Mutations in a nanobody designed against a Sphingomonadales helix-turn-helix protein

The target was a helix-turn-helix domain-containing protein from Sphingomonadales, possibly represented here by a single domain. The site was mostly helical, with exposed leucines and alanines bordered by polar and charged residues. Nothing was measured in the laboratory: all structures and outcomes were computed.

Target sequence: MAQTATNQGLKEMQRKTLKVKEVAQALGISRTTIYKLISQGELQRIKLGASTLIAAESVDALLQRHAV

Starting binder, a 126-residue nanobody: QVQLVESGGGPVEAGGSLRLSCAASGRTSSIGIMAWFRQAPGKEREFLSVLVLQLGRASIADSVKGRFTMSRDPAKITVYLQMNGLKPEDTAVYYCAAFASLSDLARAASEEDADWGQGTQVTVSS

Predicted complex (target, then binder):
């Protein structure tokens, strides 16, 4: 396995962006709720052409806020 | 329908380390989120960490960030809490919980009477 490009092999690196569908499915919420959370500033959108992606760090922050 | 078994607690000296495990069994297909909480005597339950299984991402409470790490077994529904640099104030019963959704997590965190398991005791001596 390439770790840090040399000898860790093909270990999956942590993704910085996630698809809306992935986040909705993983959190058990609707896509509509995802877009509402974006409009409220609770999730950070990253637009890539026609695609909307979610900043993975904003998901981490969302989880922490809802667990306390 | 889901059984959670926490393990790995025990006595430990200050500065020491422990790794807690939580194994889920039964009808686990609906589990999307797993979390660790703790409760010391006379205190309210405290959120420690949460992991989203499908994303493989964990979030750690600020109070233990840098000392505690949450992870999962890639092959089964088991999560871990690695605890380093333990302090006497970390003495508590540690609970694992599993949820289908963000909404379920939020509700459980706010309810005093939620159905919690037996947990695993961590006792940190000076």
């Amino acid at each position: 396995m390439a770790q840090t490009a040399t000898n860790q092999g093909l270990k999956e690196m942590q993704r910085k962006t996630l698809k809306v569908k992935e986040v909705a499915q993983a959190l058990g919420i609707s896509r509509t709720t995802i877009y509402k959370l974006i409009s409220q500033g609770e999730l950070q959108r990253i637009k890539l052409g026609a695609s909307t992606l979610i900043a993975a760090e904003s998901v981490d922050a969302l989880l922490q806020r809802h667990a306390v | 329908q889901v059984q959670l078994v926490e393990s790995g607690g025990g006595p430990v000296e200050a500065g020491g380390s422990l790794r807690l495990s939580c194994a889920a069994s039964g009808r686990t297909s609906s589990i999307g989120i797993m979390a660790w909480f703790r409760q010391a005597p006379g205190k309210e339950r405290e959120f420690l960490s949460v992991l989203v299984l499908q994303l493989g991402r964990a979030s750690i409470a600020d109070s233990v960030k840098g000392r505690f790490t949450m992870s999962r077994d890639p092959a089964k529904i088991t999560v871990y809490l690695q605890m380093n640099g333990l302090k006497p104030e970390d003495t508590a019963v540690y609970y694992c919980a599993a949820f289908a959704s963000l909404s379920d997590l939020a509700r459980a965190a706010s309810e005093e009477d939620a159905d919690w398991g037996q947990g695993t005791q961590v006792t940190v001596s000076s």

Numbering ran sequentially along each chain, without an antibody scheme. In the starting model, the binder's CDR2 loop lay against target Ala26, Leu27, Asp60 and Leu63, while CDR3 reached from target Leu27 and Gly28 to His66 and Ala67. Each mutant was made from, and compared with, the best design up to that point, called the baseline. All mutations were in the binder.

When arginine in place of Ile33 and alanine in place of Leu102 were introduced, predicted binding was greatly weakened. Ile33 in CDR1 had only grazed target Ala26 and Leu27. Leu102 in CDR3 had packed against target Leu62, Leu63 and His66 and shared a backbone hydrogen bond with target Leu27. The mutant could not be placed reliably on the target. Loss of hydrophobic bulk and a new charge beside a nonpolar surface were both plausible causes.

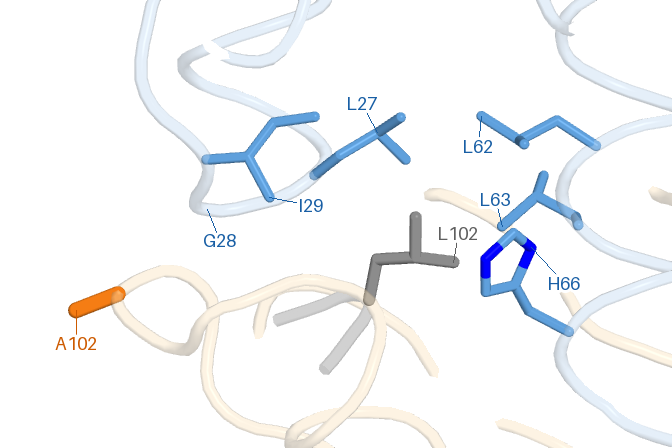
Alanine (orange) in place of Leu102 (gray), laid onto the baseline pose, with target residues including Leu27, Leu62, Leu63 and His66 in blue. Each close-up shows one of several predicted models, with close polar atoms joined by dashes; a bond that most other predictions lack is treated as absent in the text.

The mutant with threonine in place of Ser101 and valine in place of Leu102 looked like a large step backward in the prediction. Ser101 in CDR3 had rested against target Gly28, next to the backbone hydrogen bond of binder Leu102. No dependable complex emerged. Both new side chains branch close to the backbone and may have crowded this close approach, and valine also has less reach than leucine.

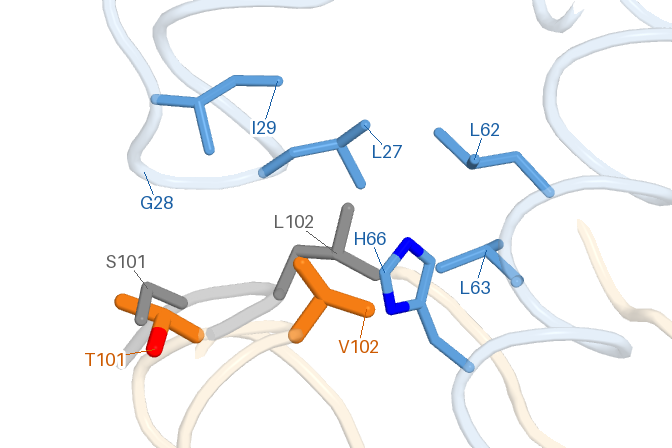
Valine in place of Leu102 and threonine in place of Ser101, with target Leu27, Gly28, Leu62, Leu63 and His66.

Aspartate in place of Gln54 together with tyrosine in place of Arg57 was predicted to strongly disfavor complex formation. Of these CDR2 residues, Gln54 had contacted target Ala26, while Arg57 had formed a salt bridge with target Asp60, hydrogen-bonded to the backbone of target Arg15 and touched target Ala56. The mutant's position on the target was uncertain, but tyrosine could not have supplied the lost positive charge.

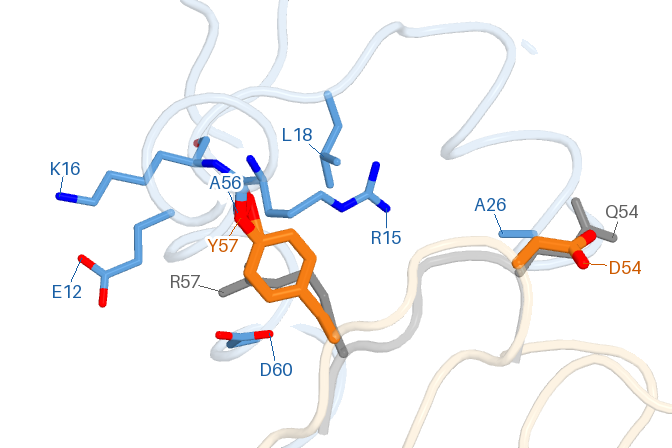
Tyrosine in place of Arg57 and aspartate in place of Gln54, with target Arg15, Ala26, Ala56 and Asp60.

With asparagine in place of Gly32 and serine in place of Ala108, predicted binding improved. In CDR1, Gly32 had scarcely reached target Ala26, whereas asparagine provided a side chain that rested on it. Binder Leu102 also gained contact with target Ile29. Position 108 in CDR3 made no persistent contact in either form. The added packing could explain the gain, although neither mutation was tested alone. Both were carried into the new baseline.

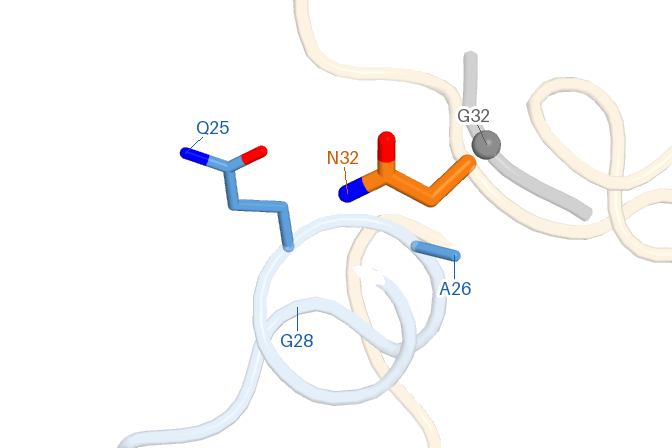
Asparagine in place of Gly32, with target Gln25, Ala26 and Gly28.

Threonine in place of Leu55 with proline in place of Gly56 was expected, relative to the baseline, to be highly detrimental to binding. In CDR2, Leu55 had covered target Leu18 and Ala26, while Gly56 had made no stable contact. No credible binding arrangement was found. Threonine offers less nonpolar surface, and proline may have excluded a loop conformation available to glycine.

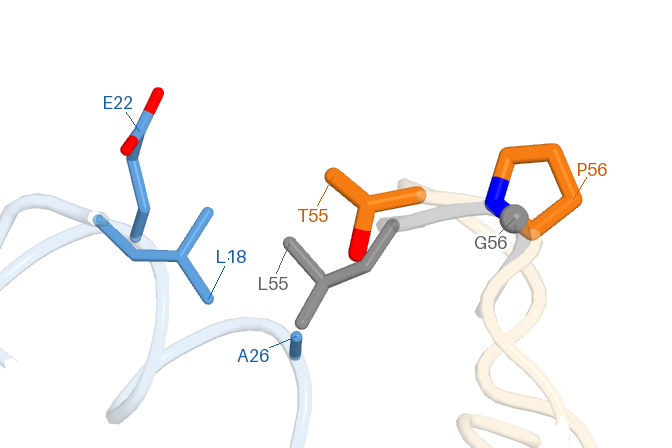
Threonine in place of Leu55 and proline in place of Gly56, laid onto the baseline pose, with target Leu18, Glu22 and Ala26.

For histidine in place of Leu55 and methionine in place of Leu102, modelled binding deteriorated sharply. The first leucine had contacted target Leu18 and Ala26, and the second target Ile29, Leu62 and His66. The new complex was too uncertain for contacts to be assigned. Histidine is more polar than leucine and methionine more flexible, so either might have fitted its patch poorly.

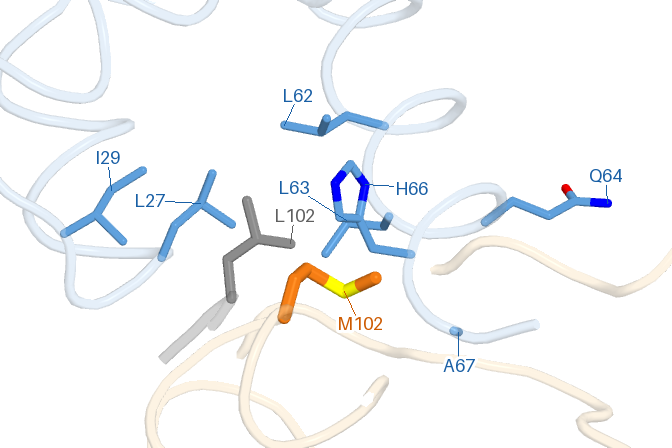
Methionine in place of Leu102, laid onto the baseline pose, with target Leu27, Ile29, Leu62 and His66.

When histidine in place of Gln54 and tryptophan in place of Ala109 were introduced, predicted binding was much weaker. Gln54 had lain against target Ala26, and Ala109 in CDR3 had just brushed target Val68. The mutant had no well-defined binding mode. The large indole ring may have been hard to accommodate, but its effect could not be separated from that of the histidine.

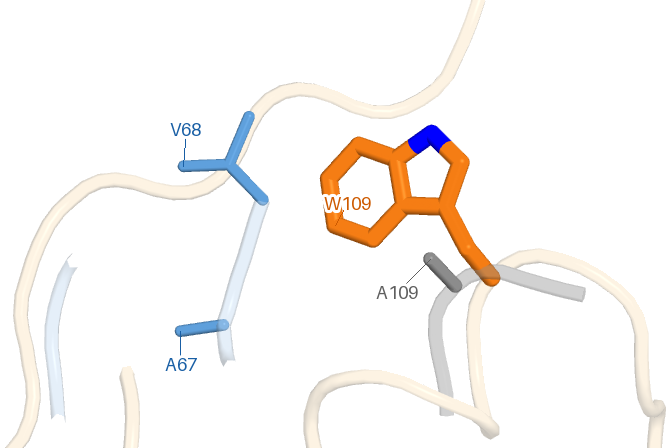
Tryptophan in place of Ala109, laid onto the baseline pose, with target Ala67 and Val68.

The mutant with methionine in place of both Leu55 and Arg57 appeared to be a major setback for predicted binding. Met55 kept the contacts with target Leu18 and Ala26 and added target Val23. Met57 touched target Val59 but lacked the salt bridge to target Asp60 and the hydrogen bond to target Arg15. Binder Ser59 exchanged packing against target Asp60 for a hydrogen bond, and the backbone of binder Ile60 bonded to target Gln64. These additions apparently did not compensate, suggesting that the arginine's polar interactions mattered.

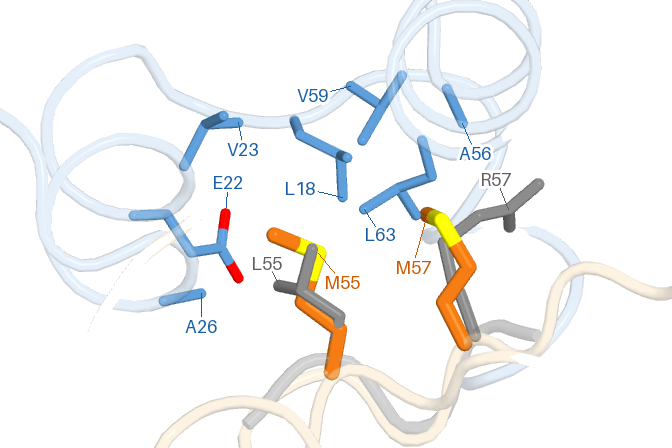
Methionine in place of Arg57 and of Leu55, with target Leu18, Val23, Ala26 and Val59.

Histidine in place of Asn32 with phenylalanine in place of Arg57 was predicted to disfavor complex formation. His32 stayed against target Ala26 and added a hydrogen bond to the backbone of target Gln25. Phe57 lay against target Asp60 and Leu63, placing an uncharged ring beside the carboxylate. Binder Ser59 traded its packing and main-chain contact at target Asp60 for another hydrogen bond to that residue, and binder Ile60 bonded to target Gln64. The missing salt bridge was again a plausible cause.

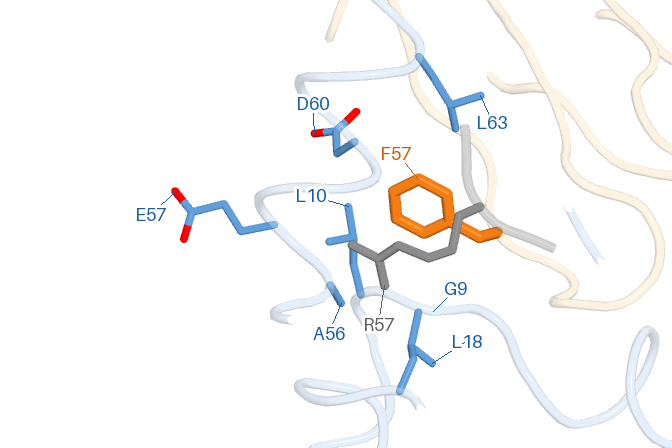
Phenylalanine in place of Arg57, with target Ala56, Asp60 and Leu63.

With glycine in place of Leu105, predicted binding weakened. This single CDR3 mutation removed the packing against target Ala67, suggesting that a nonpolar side chain was useful there. The effects also reached CDR2, where Arg57 lost its hydrogen bond to target Arg15, and Ser59 lost both its packing against target Asp60 and its bond to that residue's backbone.

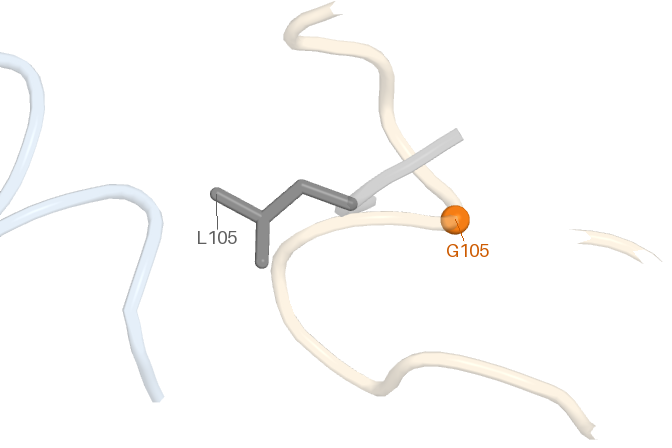
Glycine in place of Leu105, with the baseline binder laid onto the mutant's pose.

Glycine in place of Asn32 with tyrosine in place of Asp113 was expected to be roughly neutral for binding. The restored glycine only skimmed target Ala26, and position 113 in CDR3 had no lasting contact before or after. In the framework, Ile60 gained a backbone hydrogen bond to target Gln64 while Phe47 lost contact with target Val68. Gains and losses may have cancelled, and the baseline was retained.

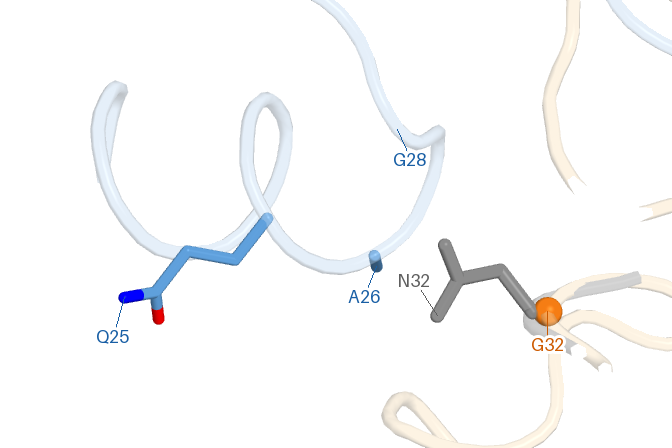
Glycine in place of Asn32, with target Gln25, Ala26 and Gly28.

For leucine in place of Ala106 and glycine in place of Ala109, both in CDR3, computed binding deteriorated. Leu106 contacted target His66 as alanine had, but binder Leu102 no longer did, and Gly109 lost the faint contact with target Val68. Binder Ser59 lost packing against target Asp60, although binder Ile60 bonded to target Gln64. The larger side chain may have competed for the target histidine, or the glycine may have loosened the loop.

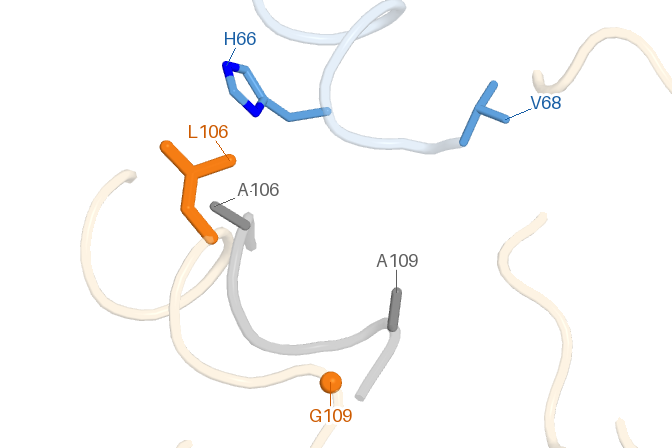
Leucine in place of Ala106 and glycine in place of Ala109, with target His66 and Val68.

When threonine in place of Leu102 and serine in place of Leu105 were introduced, predicted binding fell steeply. Between them, the leucines had covered target Ile29, Leu62, His66 and Ala67. No trustworthy complex was obtained, and small polar side chains were presumably a poor match for this largely hydrophobic surface.

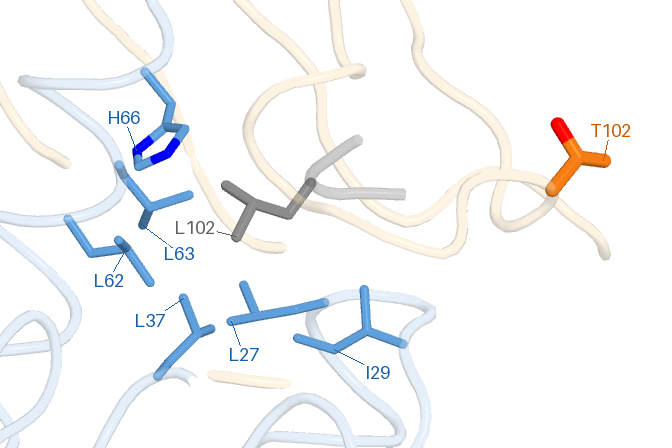
Threonine in place of Leu102, laid onto the baseline pose, with target Leu27, Ile29, Leu62 and His66.

The mutant with glycine in place of Asn32 and alanine in place of Ser103 looked like a step backward in the model. Contact between position 32 and target Ala26 became marginal. In CDR3, position 103 lost its light touch on target Ile29, and Leu102 lost its packing against the same residue. Because the glycine had been tolerated alongside Tyr113, the losses at target Ile29 were a reasonable suspect, though the alanine was never tested alone.

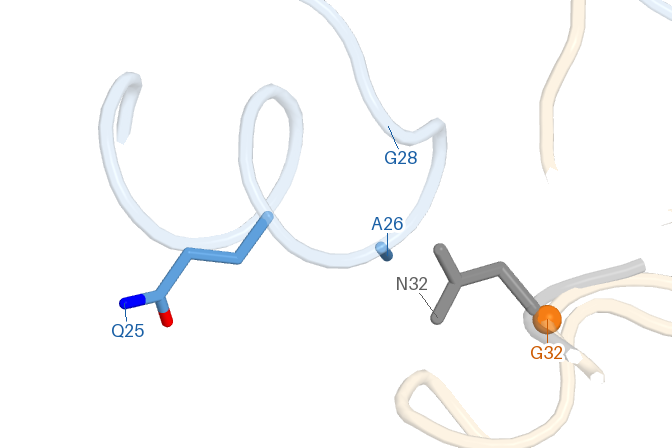
Glycine in place of Asn32, shown beside target Gln25, Ala26 and Gly28.

Glycine in place of Ala106 was predicted to favor complex formation. Alanine had packed against target His66, which glycine hardly reached. However, binder Leu105 now contacted that histidine, and the backbone of binder Ile60 hydrogen-bonded to target Gln64. Removing a methyl group may have let the neighboring leucine settle closer, a reading consistent with the earlier result for Leu106. This mutant became the baseline.

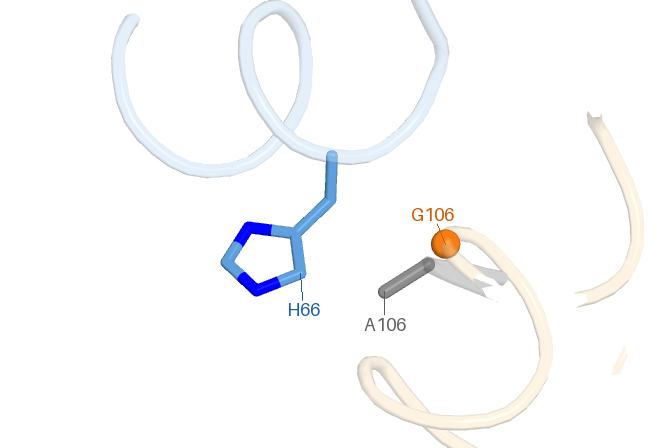
Glycine in place of Ala106, with target His66.

With glutamate in place of Ser103 and glycine in place of Ala114, predicted binding improved. Ser103 had no consistent contact in this baseline, whereas the longer glutamate lightly touched target Gly28, Ile29 and Thr33. Position 114, also in CDR3, made no regular contact in either form. Such slight contacts did not clearly explain the gain. Both mutations were carried forward.

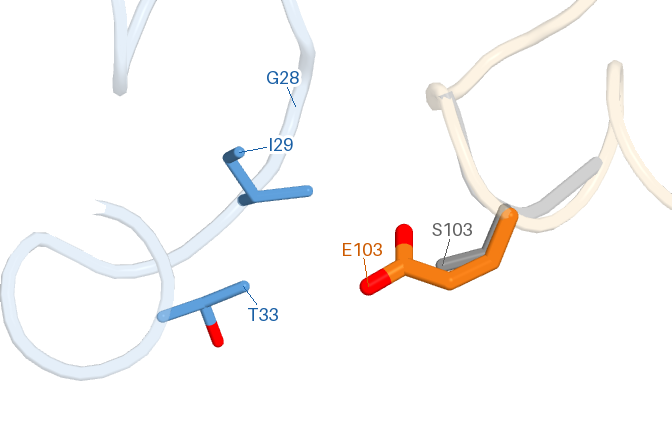
Glutamate in place of Ser103, with target Gly28, Ile29 and Thr33.

Asparagine in place of Ser110 was expected, relative to the baseline, to be about neutral for binding. Neither side chain engaged the target steadily from this CDR3 position, so the exchange of small polar residues probably had little bearing on the interface. The mutation was not kept.

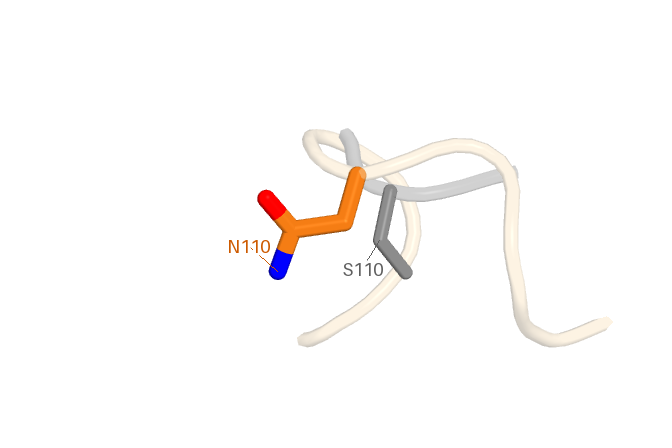
Asparagine in place of Ser110.

The best design overall combined asparagine in place of Gly32, glutamate in place of Ser103, glycine in place of Ala106, serine in place of Ala108 and glycine in place of Ala114. Its predicted binding was far better than that of the starting nanobody, and its interface was modelled with confidence.

Final sequence: QVQLVESGGGPVEAGGSLRLSCAASGRTSSINIMAWFRQAPGKEREFLSVLVLQLGRASIADSVKGRFTMSRDPAKITVYLQMNGLKPEDTAVYYCAAFASLEDLGRSASEEDGDWGQGTQVTVSS

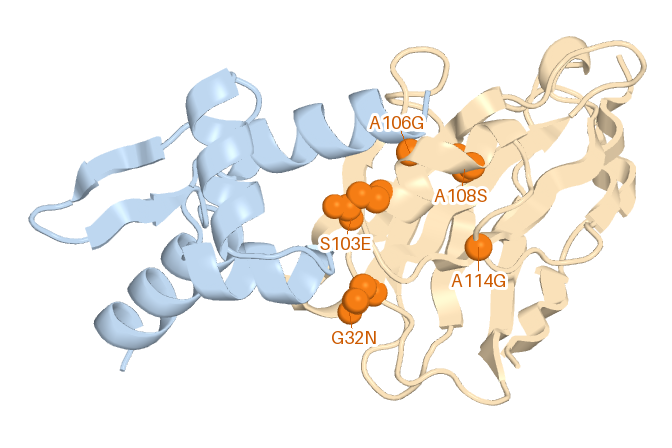
The final complex, with the target in pale blue, the binder in pale orange and the side chains that differ from the start as orange spheres.

Taken together, the predictions favored a binder with leucine at position 102, packed against target Ile29, Leu62, Leu63 and His66 and joined by a backbone hydrogen bond to target Leu27, and leucine at 105 over target His66 and Ala67. In CDR2 they favored arginine at 57 to pair with target Asp60, with glutamine at 54 and leucine at 55 around target Ala26. Of these positions, only 105 was mutated alone, so the other preferences were inferred from double mutants. Binder Phe47, Val50 and Val52 added packing, and binder Ser59 and Ile60 added hydrogen bonds, but none was varied.

Around this core, the predictions favored glycine at binder position 106 and, less certainly, asparagine at 32 and glutamate at 103. They argued against shortening the interface leucines or making them polar, against removing the charge at 57 even when new contacts appeared, and, tentatively, against proline at 56 or bulky side chains at 106 and 109.